# Substitutions in a minibinder against RecO

The target was recombination protein RecO from Nitratifractor sp.

Target sequence: MKGFILKLQRAKDEDMIVTILNQERVAKYYRFYGARHSILQMGYLIDYEEEQEKANFLPRLRSVSHIGFPWLYDRERLMLWHQFISIFDRHFRDVESIDDFYFKRLLRSASRWEKQSPKRLIIETFVSILKYEGRLQIPNHCVICNTKIEDECAFLKGFLPAHPHCSKESGFNKETILELFEELSAISLSDAAVDRLYLIALKGF

Starting binder sequence: MSELEKLAKNIDKYTLEELFEKAEEIEKIIKEAKKKGEPIPKELYRALNGIDDQIVYIRIKYFENPPRRKRR

Co-folded model of the target and the binder:
Amino acid sequence: MKGFILKLQRAKDEDMIVTILNQERVAKYYRFYGARHSILQMGYLIDYEEEQEKANFLPRLRSVSHIGFPWLYDRERLMLWHQFISIFDRHFRDVESIDDFYFKRLLRSASRWEKQSPKRLIIETFVSILKYEGRLQIPNHCVICNTKIEDECAFLKGFLPAHPHCSKESGFNKETILELFEELSAISLSDAAVDRLYLIALKGF
Amino acid sequence: MSELEKLAKNIDKYTLEELFEKAEEIEKIIKEAKKKGEPIPKELYRALNGIDDQIVYIRIKYFENPPRRKRR
Repeated sequence: MKGFILKLQRAKDEDMIVTILNQERVAKYYRFYGARHSILQMGYLIDYEEEQEKANFLPRLRSVSHIGFPWLYDRERLMLWHQFISIFDRHFRDVESIDDFYFKRLLRSASRWEKQSPKRLIIETFVSILKYEGRLQIPNHCVICNTKIEDECAFLKGFLPAHPHCSKESGFNKETILELFEELSAISLSDAAVDRLYLIALKGF
Repeated sequence: MSELEKLAKNIDKYTLEELFEKAEEIEKIIKEAKKKGEPIPKELYRALNGIDDQIVYIRIKYFENPPRRKRR
């Protein structure tokens, strides 16, 4: 099986509880002496086997190997990857079964992380997930006052659209946001817009 | 048939390296059009999305059926 490690939690002694997002689910696994293994790190893509246990016990994580990416040795890119993975960890905290959309979006991002802007990939993925879940709101009306948004929209957590004055946040050009939401691409965004959208995405879904 | 139509019809025939190269070419076109203030054709964004979908598909197929390792 292949999956991304979303979270590592210290269990009893040197054991670890490992949260993994794969093509079918987000699941927790028990790893004896997992704290001794550098191969278990947040955001790693691993190949593993799961060993089923009795009811009320976590399945065991067995035969772990790391599927590496060239950007893992870039300190800044790895830090941004960790921030990105933390958004997923928080989003799936109470979720067990998923389809393969989320694994594929993470794999897409990981495949481009070396040669594209990580912040732009985070924004694209965040918008894609909102759209997939039916949560992406076209910025036509402010969620605070329920009146029309004309030229500029601001965002609350989860890219909920609002007037800049209602949210007390700086606005974005509405046409630019409409293009981002429709095309799922951050390539044409200015660096300033990317930095600001990225900080909003970090707040979570 | 346009180059973008040929890309879409033949998407299965490209290697990972070729797909990365084609994506880079399209991204360059989009960035240049943006700098000139020109409208960006929606077909370019859709072609990039199709390339990315194929890259993911190839990587998943490799997980299922890794190519045989050849040595000197």

All structures and outcomes described here are model predictions, and none has been checked by experiment.

## 1. Ile29→Leu

Ile29, in the binder's second helix, had no stable contact with the target. The model judged the variant more likely to bind, and it became the running best. Leu29 made no stable contact either, so the contacts did not explain the gain.

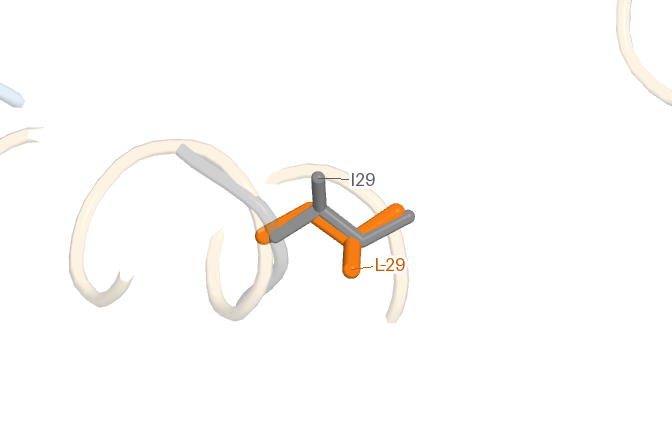
Ile29→Leu, with no target residue near enough to draw; close-ups show old side chains in gray, new ones in orange and target residues in blue. Each close-up shows one of several predicted models, with close polar atoms joined by dashes; the text follows the consensus of the predictions, so the two can differ.

## 2. Asp52→Glu

Asp52, in the binder's third helix, lay against target Arg108 and formed salt bridges with it and Arg112. Binding became far less likely by the model, and Asp52 stayed. The variant could not be placed reliably on the target. Because glutamate keeps the charge, its extra methylene may have been the problem.

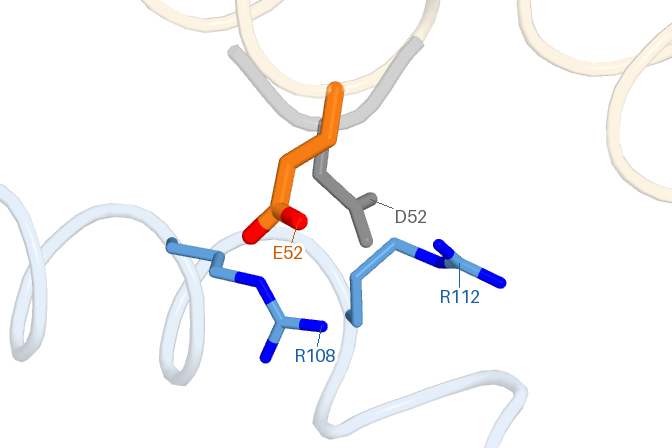
Asp52→Glu, overlaid on the earlier pose, with target Arg108 and Arg112.

## 3. Phe63→Tyr

Binder Phe63, in the third helix, rested against target Lys2, Ile67, Phe103 and Leu107 and made a backbone hydrogen bond to Lys2. The variant was predicted to be far less likely to bind and was dropped. Tyr63 kept the hydrogen bond and reached target Leu45, but lost Phe103. Its hydroxyl probably suited this largely nonpolar patch poorly.

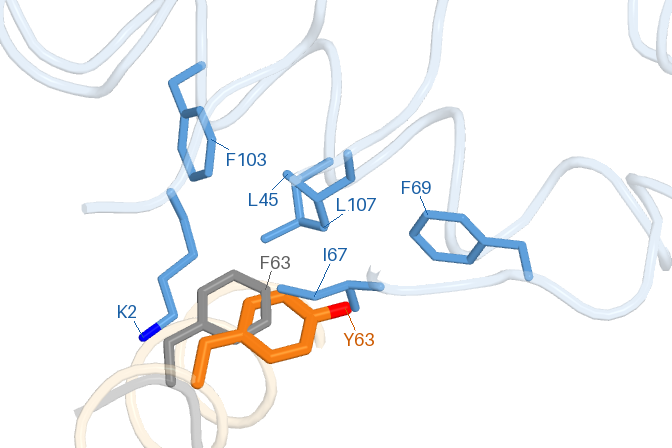
Phe63→Tyr with target Lys2, Leu45, Ile67, Phe69, Phe103 and Leu107.

## 4. Arg46→Val

Arg46, also in the binder's third helix, only grazed target Glu183. Valine made binding much less likely in the model and was not kept. No dependable pose emerged. The substitution removed a positive charge near an acidic residue and introduced a poor helix former, and either could have mattered.

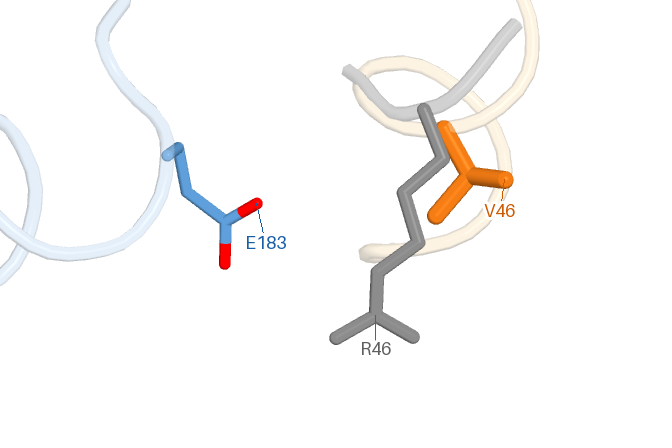
Arg46→Val, overlaid on the earlier pose, with target Glu183.

## 5. Ile40→Leu

Ile40, in a binder loop, was in marginal contact with target Glu179 and Ser188. By the model, the variant was far less likely to bind, so isoleucine remained. Its position on the target was uncertain. Such faint contacts did not account for the loss, though isoleucine's branching may have helped shape the loop.

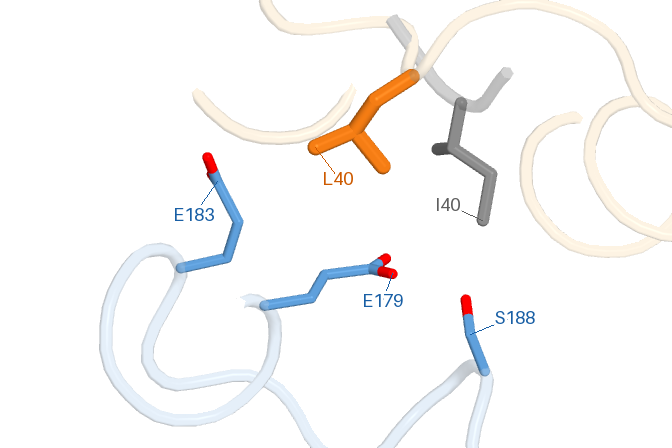
Ile40→Leu with target Glu179, Glu183 and Ser188.

## 6. Lys31→Ala

Lys31, in the binder's second helix, leaned on Ile187 in a target loop. The predicted likelihood of binding fell sharply, and the variant was discarded. It yielded no reliable complex. Lysine's long hydrocarbon stem can cover a nonpolar neighbor, and alanine was presumably too short to do so.

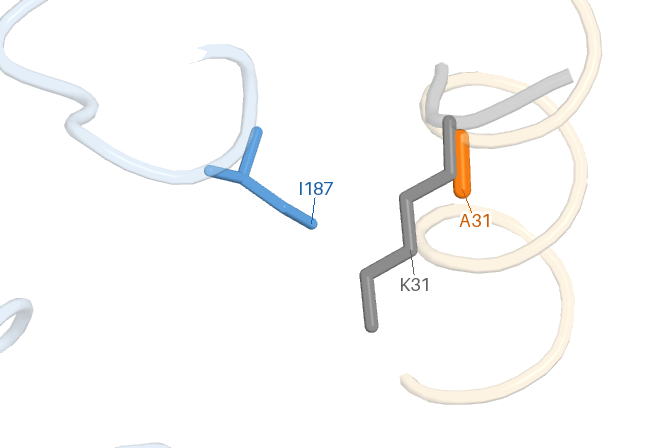
Lys31→Ala with target Ile187.

## 7. Tyr45→Trp and Asp52→Tyr

In the binder's third helix, Tyr45 hydrogen-bonded to target Glu179 and Ser188 and lay against Glu183 and Ser185, while Asp52 paired with Arg108 and Arg112. The model rated this variant less likely to bind, and neither substitution was kept.

Trp45 retained the packing but lost the hydrogen bonds. Tyr52 rested on the arginines without salt bridges and hydrogen-bonded to target Gln116. Elsewhere, binder Lys34 and Asp53 gained salt bridges to target Glu179 and Arg108, respectively, while binder Glu27 lost its bridge to Arg112. The lost polar contacts may have outweighed the new ones, but the substitutions' effects could not be separated.

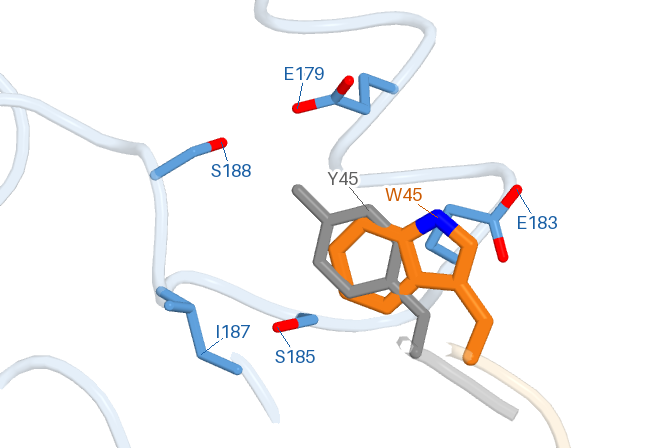
Tyr45→Trp with target Glu179, Glu183, Ser185, Ile187 and Ser188.

## 8. Ile55→Val

Ile55, in the binder's third helix, brushed target Ser111. With valine, the binder was less likely to bind by the model, and the running best was unchanged. Val55 made the same light contact, leaving no clear explanation at the interface.

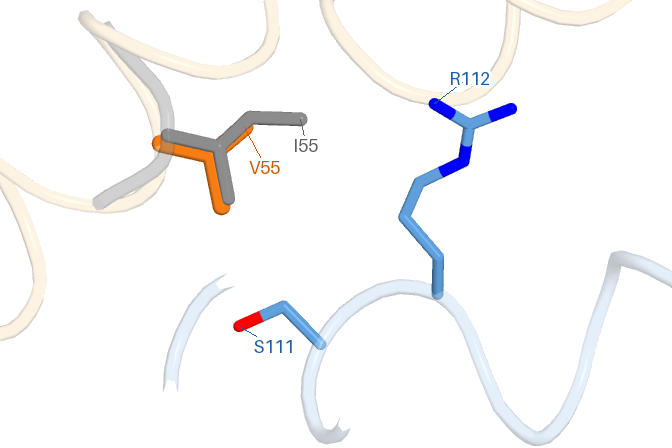
Ile55→Val with target Ser111 and Arg112.

## 9. Phe63→Trp

Binder Phe63 still sat against target Lys2, Ile67, Phe103 and Leu107, with its backbone hydrogen bond to Lys2. This variant was predicted to be more likely to bind and became the running best. Trp63 lost the hydrogen bond but kept all that packing and added target Leu45. Binder Asp53 also gained a salt bridge to target Arg108. Unlike tyrosine, tryptophan reached Leu45 without giving up Phe103, suggesting that its broader ring covered the patch better.

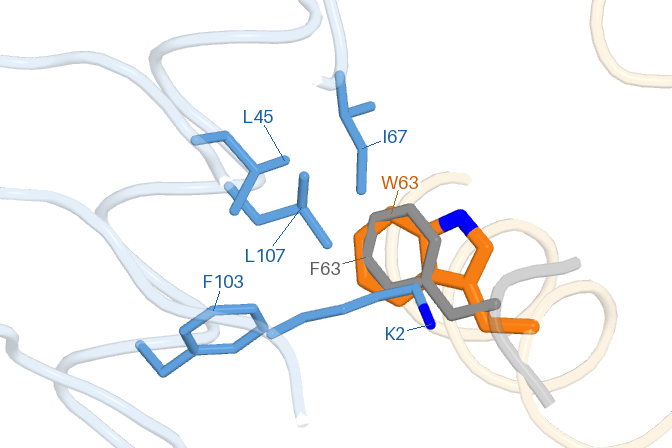
Phe63→Trp with target Lys2, Leu45, Ile67, Phe103 and Leu107.

## 10. Leu4→Ile and Asp52→Asn

Leu4, in the binder's first helix, had no lasting target contact, while Asp52 formed salt bridges with target Arg108 and Arg112. Together, the substitutions raised the modelled likelihood of binding, and both were carried forward.

Ile4 also lacked stable contacts. Asn52 lay against both arginines and hydrogen-bonded to Arg112, and binder Arg46 gained a salt bridge to target Glu183. A short polar side chain apparently sufficed at position 52 without a charge, although neither substitution could be credited alone.

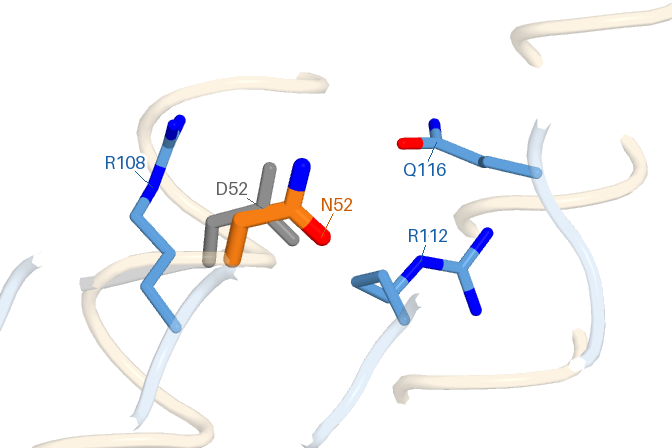
Asp52→Asn with target Arg108, Arg112 and Gln116.

## 11. Arg46→Tyr

Binder Arg46 now formed a salt bridge with target Glu183. The model found the tyrosine variant much less likely to bind, and arginine was retained. Tyr46 scarcely reached Glu183, the binder shifted, and its Ile60 lost contact with target Leu107. Together with the valine result, this suggested that a long, positive side chain suited the position.

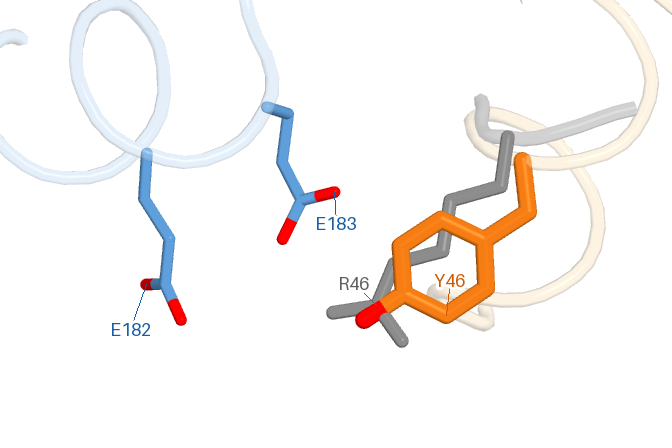
Arg46→Tyr with target Glu182 and Glu183.

## 12. Ser2→Glu

Ser2, at the start of the binder's first helix, made no persistent target contact. The variant was about as likely to bind, by the model, and was not adopted. Glu2 did not engage the target either. Binder Lys42 lost its salt bridge to target Glu182, apparently at little cost.

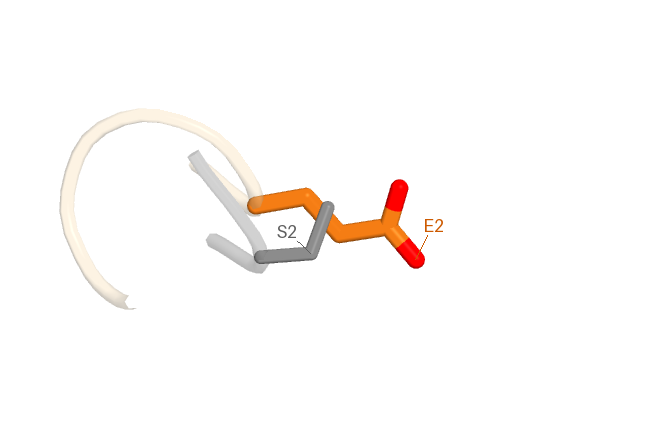
Ser2→Glu, with no target residue near enough to draw.

## 13. Gln54→Glu

Gln54 lay in the binder's third helix without stable target contacts. The predicted likelihood of binding was essentially unchanged, and glutamine stayed. Glu54 likewise found no steady partner on the target, probably explaining why the added charge was tolerated.

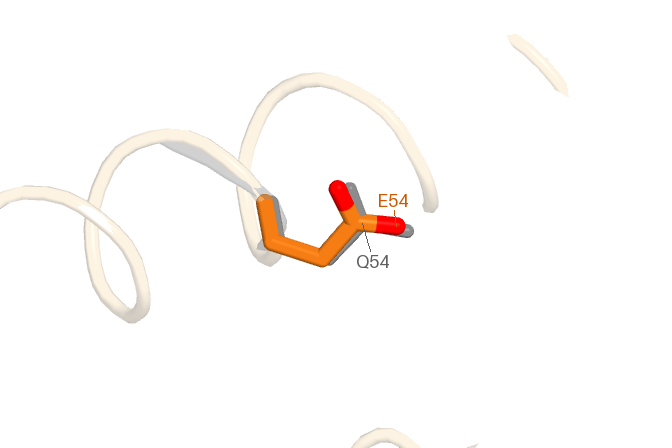
Gln54→Glu, with no target residue near enough to draw.

## 14. Asn52→Glu and Asp53→Asn

Binder Asn52 contacted target Arg108 and hydrogen-bonded to Arg112, while its neighbor Asp53 formed a salt bridge with Arg108. The pair of substitutions left the binder far less likely to bind in the model and was rejected. No trustworthy pose was found. Glutamate's length may again have interfered, and the cost of neutralizing position 53 could not be isolated.

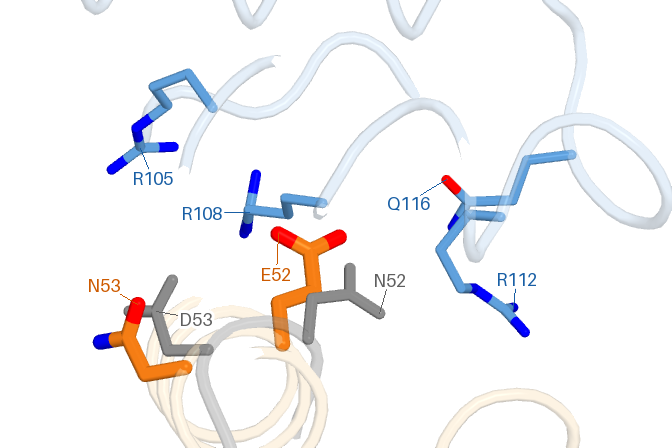
Asn52→Glu and Asp53→Asn, overlaid on the earlier pose, with target Arg105, Arg108, Arg112 and Gln116.

## 15. Asn52→Glu and Ile60→Asp

Binder Asn52 sat against target Arg108 and Arg112, and Ile60, two helical turns along, rested on target Lys104 and Leu107. Binding was predicted to be far less likely, so the running best stood. The binder's placement was unresolved. A charge beside Leu107 was plausibly unfavorable, but Glu52 had already caused a large drop alone, leaving Asp60's share unknown.

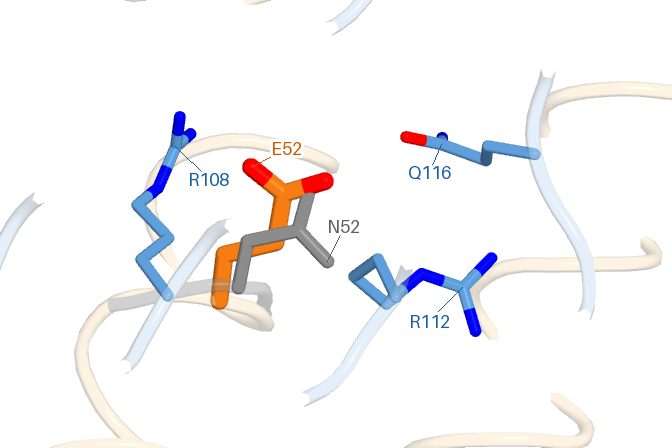
Asn52→Glu, overlaid on the earlier pose, with target Arg108, Arg112 and Gln116.

## 16. Glu27→Lys

Glu27, in the binder's second helix, formed a salt bridge with target Arg112, hydrogen-bonded to Gln116 and lay against Ile187. By the model, the charge reversal made binding much less likely, and it was not kept. The variant had no well-defined pose, probably because attraction to Arg112 had become repulsion.

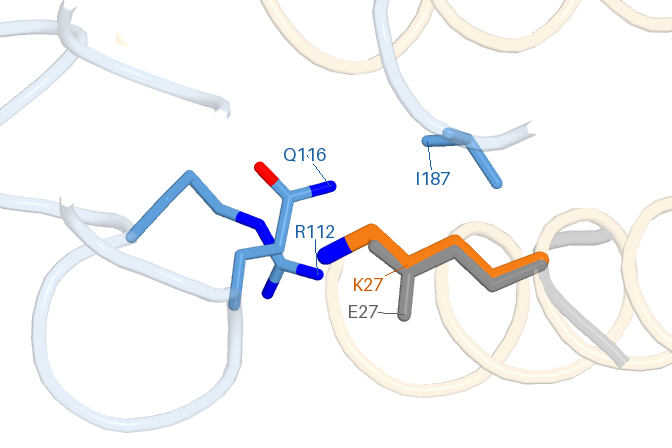
Glu27→Lys, overlaid on the earlier pose, with target Arg112, Gln116 and Ile187.

## Final design and target preferences

The best design came from variant 10 and carried Leu4→Ile, Ile29→Leu, Asp52→Asn and Phe63→Trp. The model placed it confidently and rated it far more likely to bind than the starting binder.

Final binder sequence: MSEIEKLAKNIDKYTLEELFEKAEEIEKLIKEAKKKGEPIPKELYRALNGINDQIVYIRIKYWENPPRRKRR

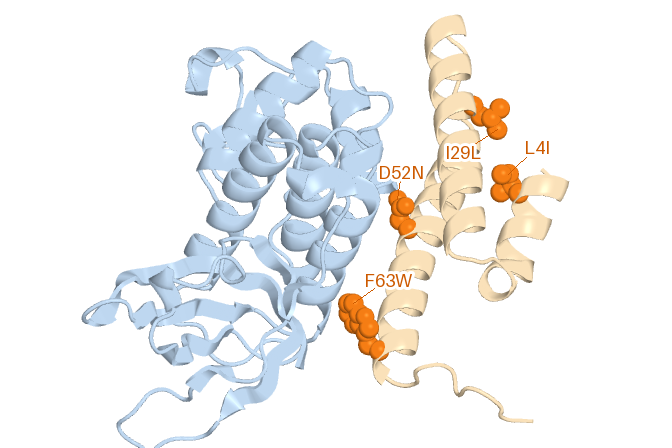
The final complex, with the target in pale blue, the binder in pale orange and side chains that differ from the start as orange spheres.

The predictions favored a binder whose second and third helices matched several distinct target surfaces. On the nonpolar patch around target Leu45, Phe103 and Leu107, they favored tryptophan at binder position 63, with Val56 and Ile60 packing nearby. Beside target Arg108 and Arg112, they favored an acid at binder position 27 and a short polar residue, asparagine or aspartate, at 52, with Asp53 supplying another salt bridge.

At the target's acidic stretch from Glu179 to Glu183, the preferred design offered Arg46 for charge pairing and Tyr45 for hydrogen bonding. Target Ile187 was covered by binder Ile30, Leu48 and the long side chain of Lys31.

The predictions argued against glutamate at binder position 52, tyrosine at 63, lysine at 27, alanine at 31, and valine or tyrosine at 46. They also favored keeping Ile40 and Ile55, so even residues with little target contact were not always free to change.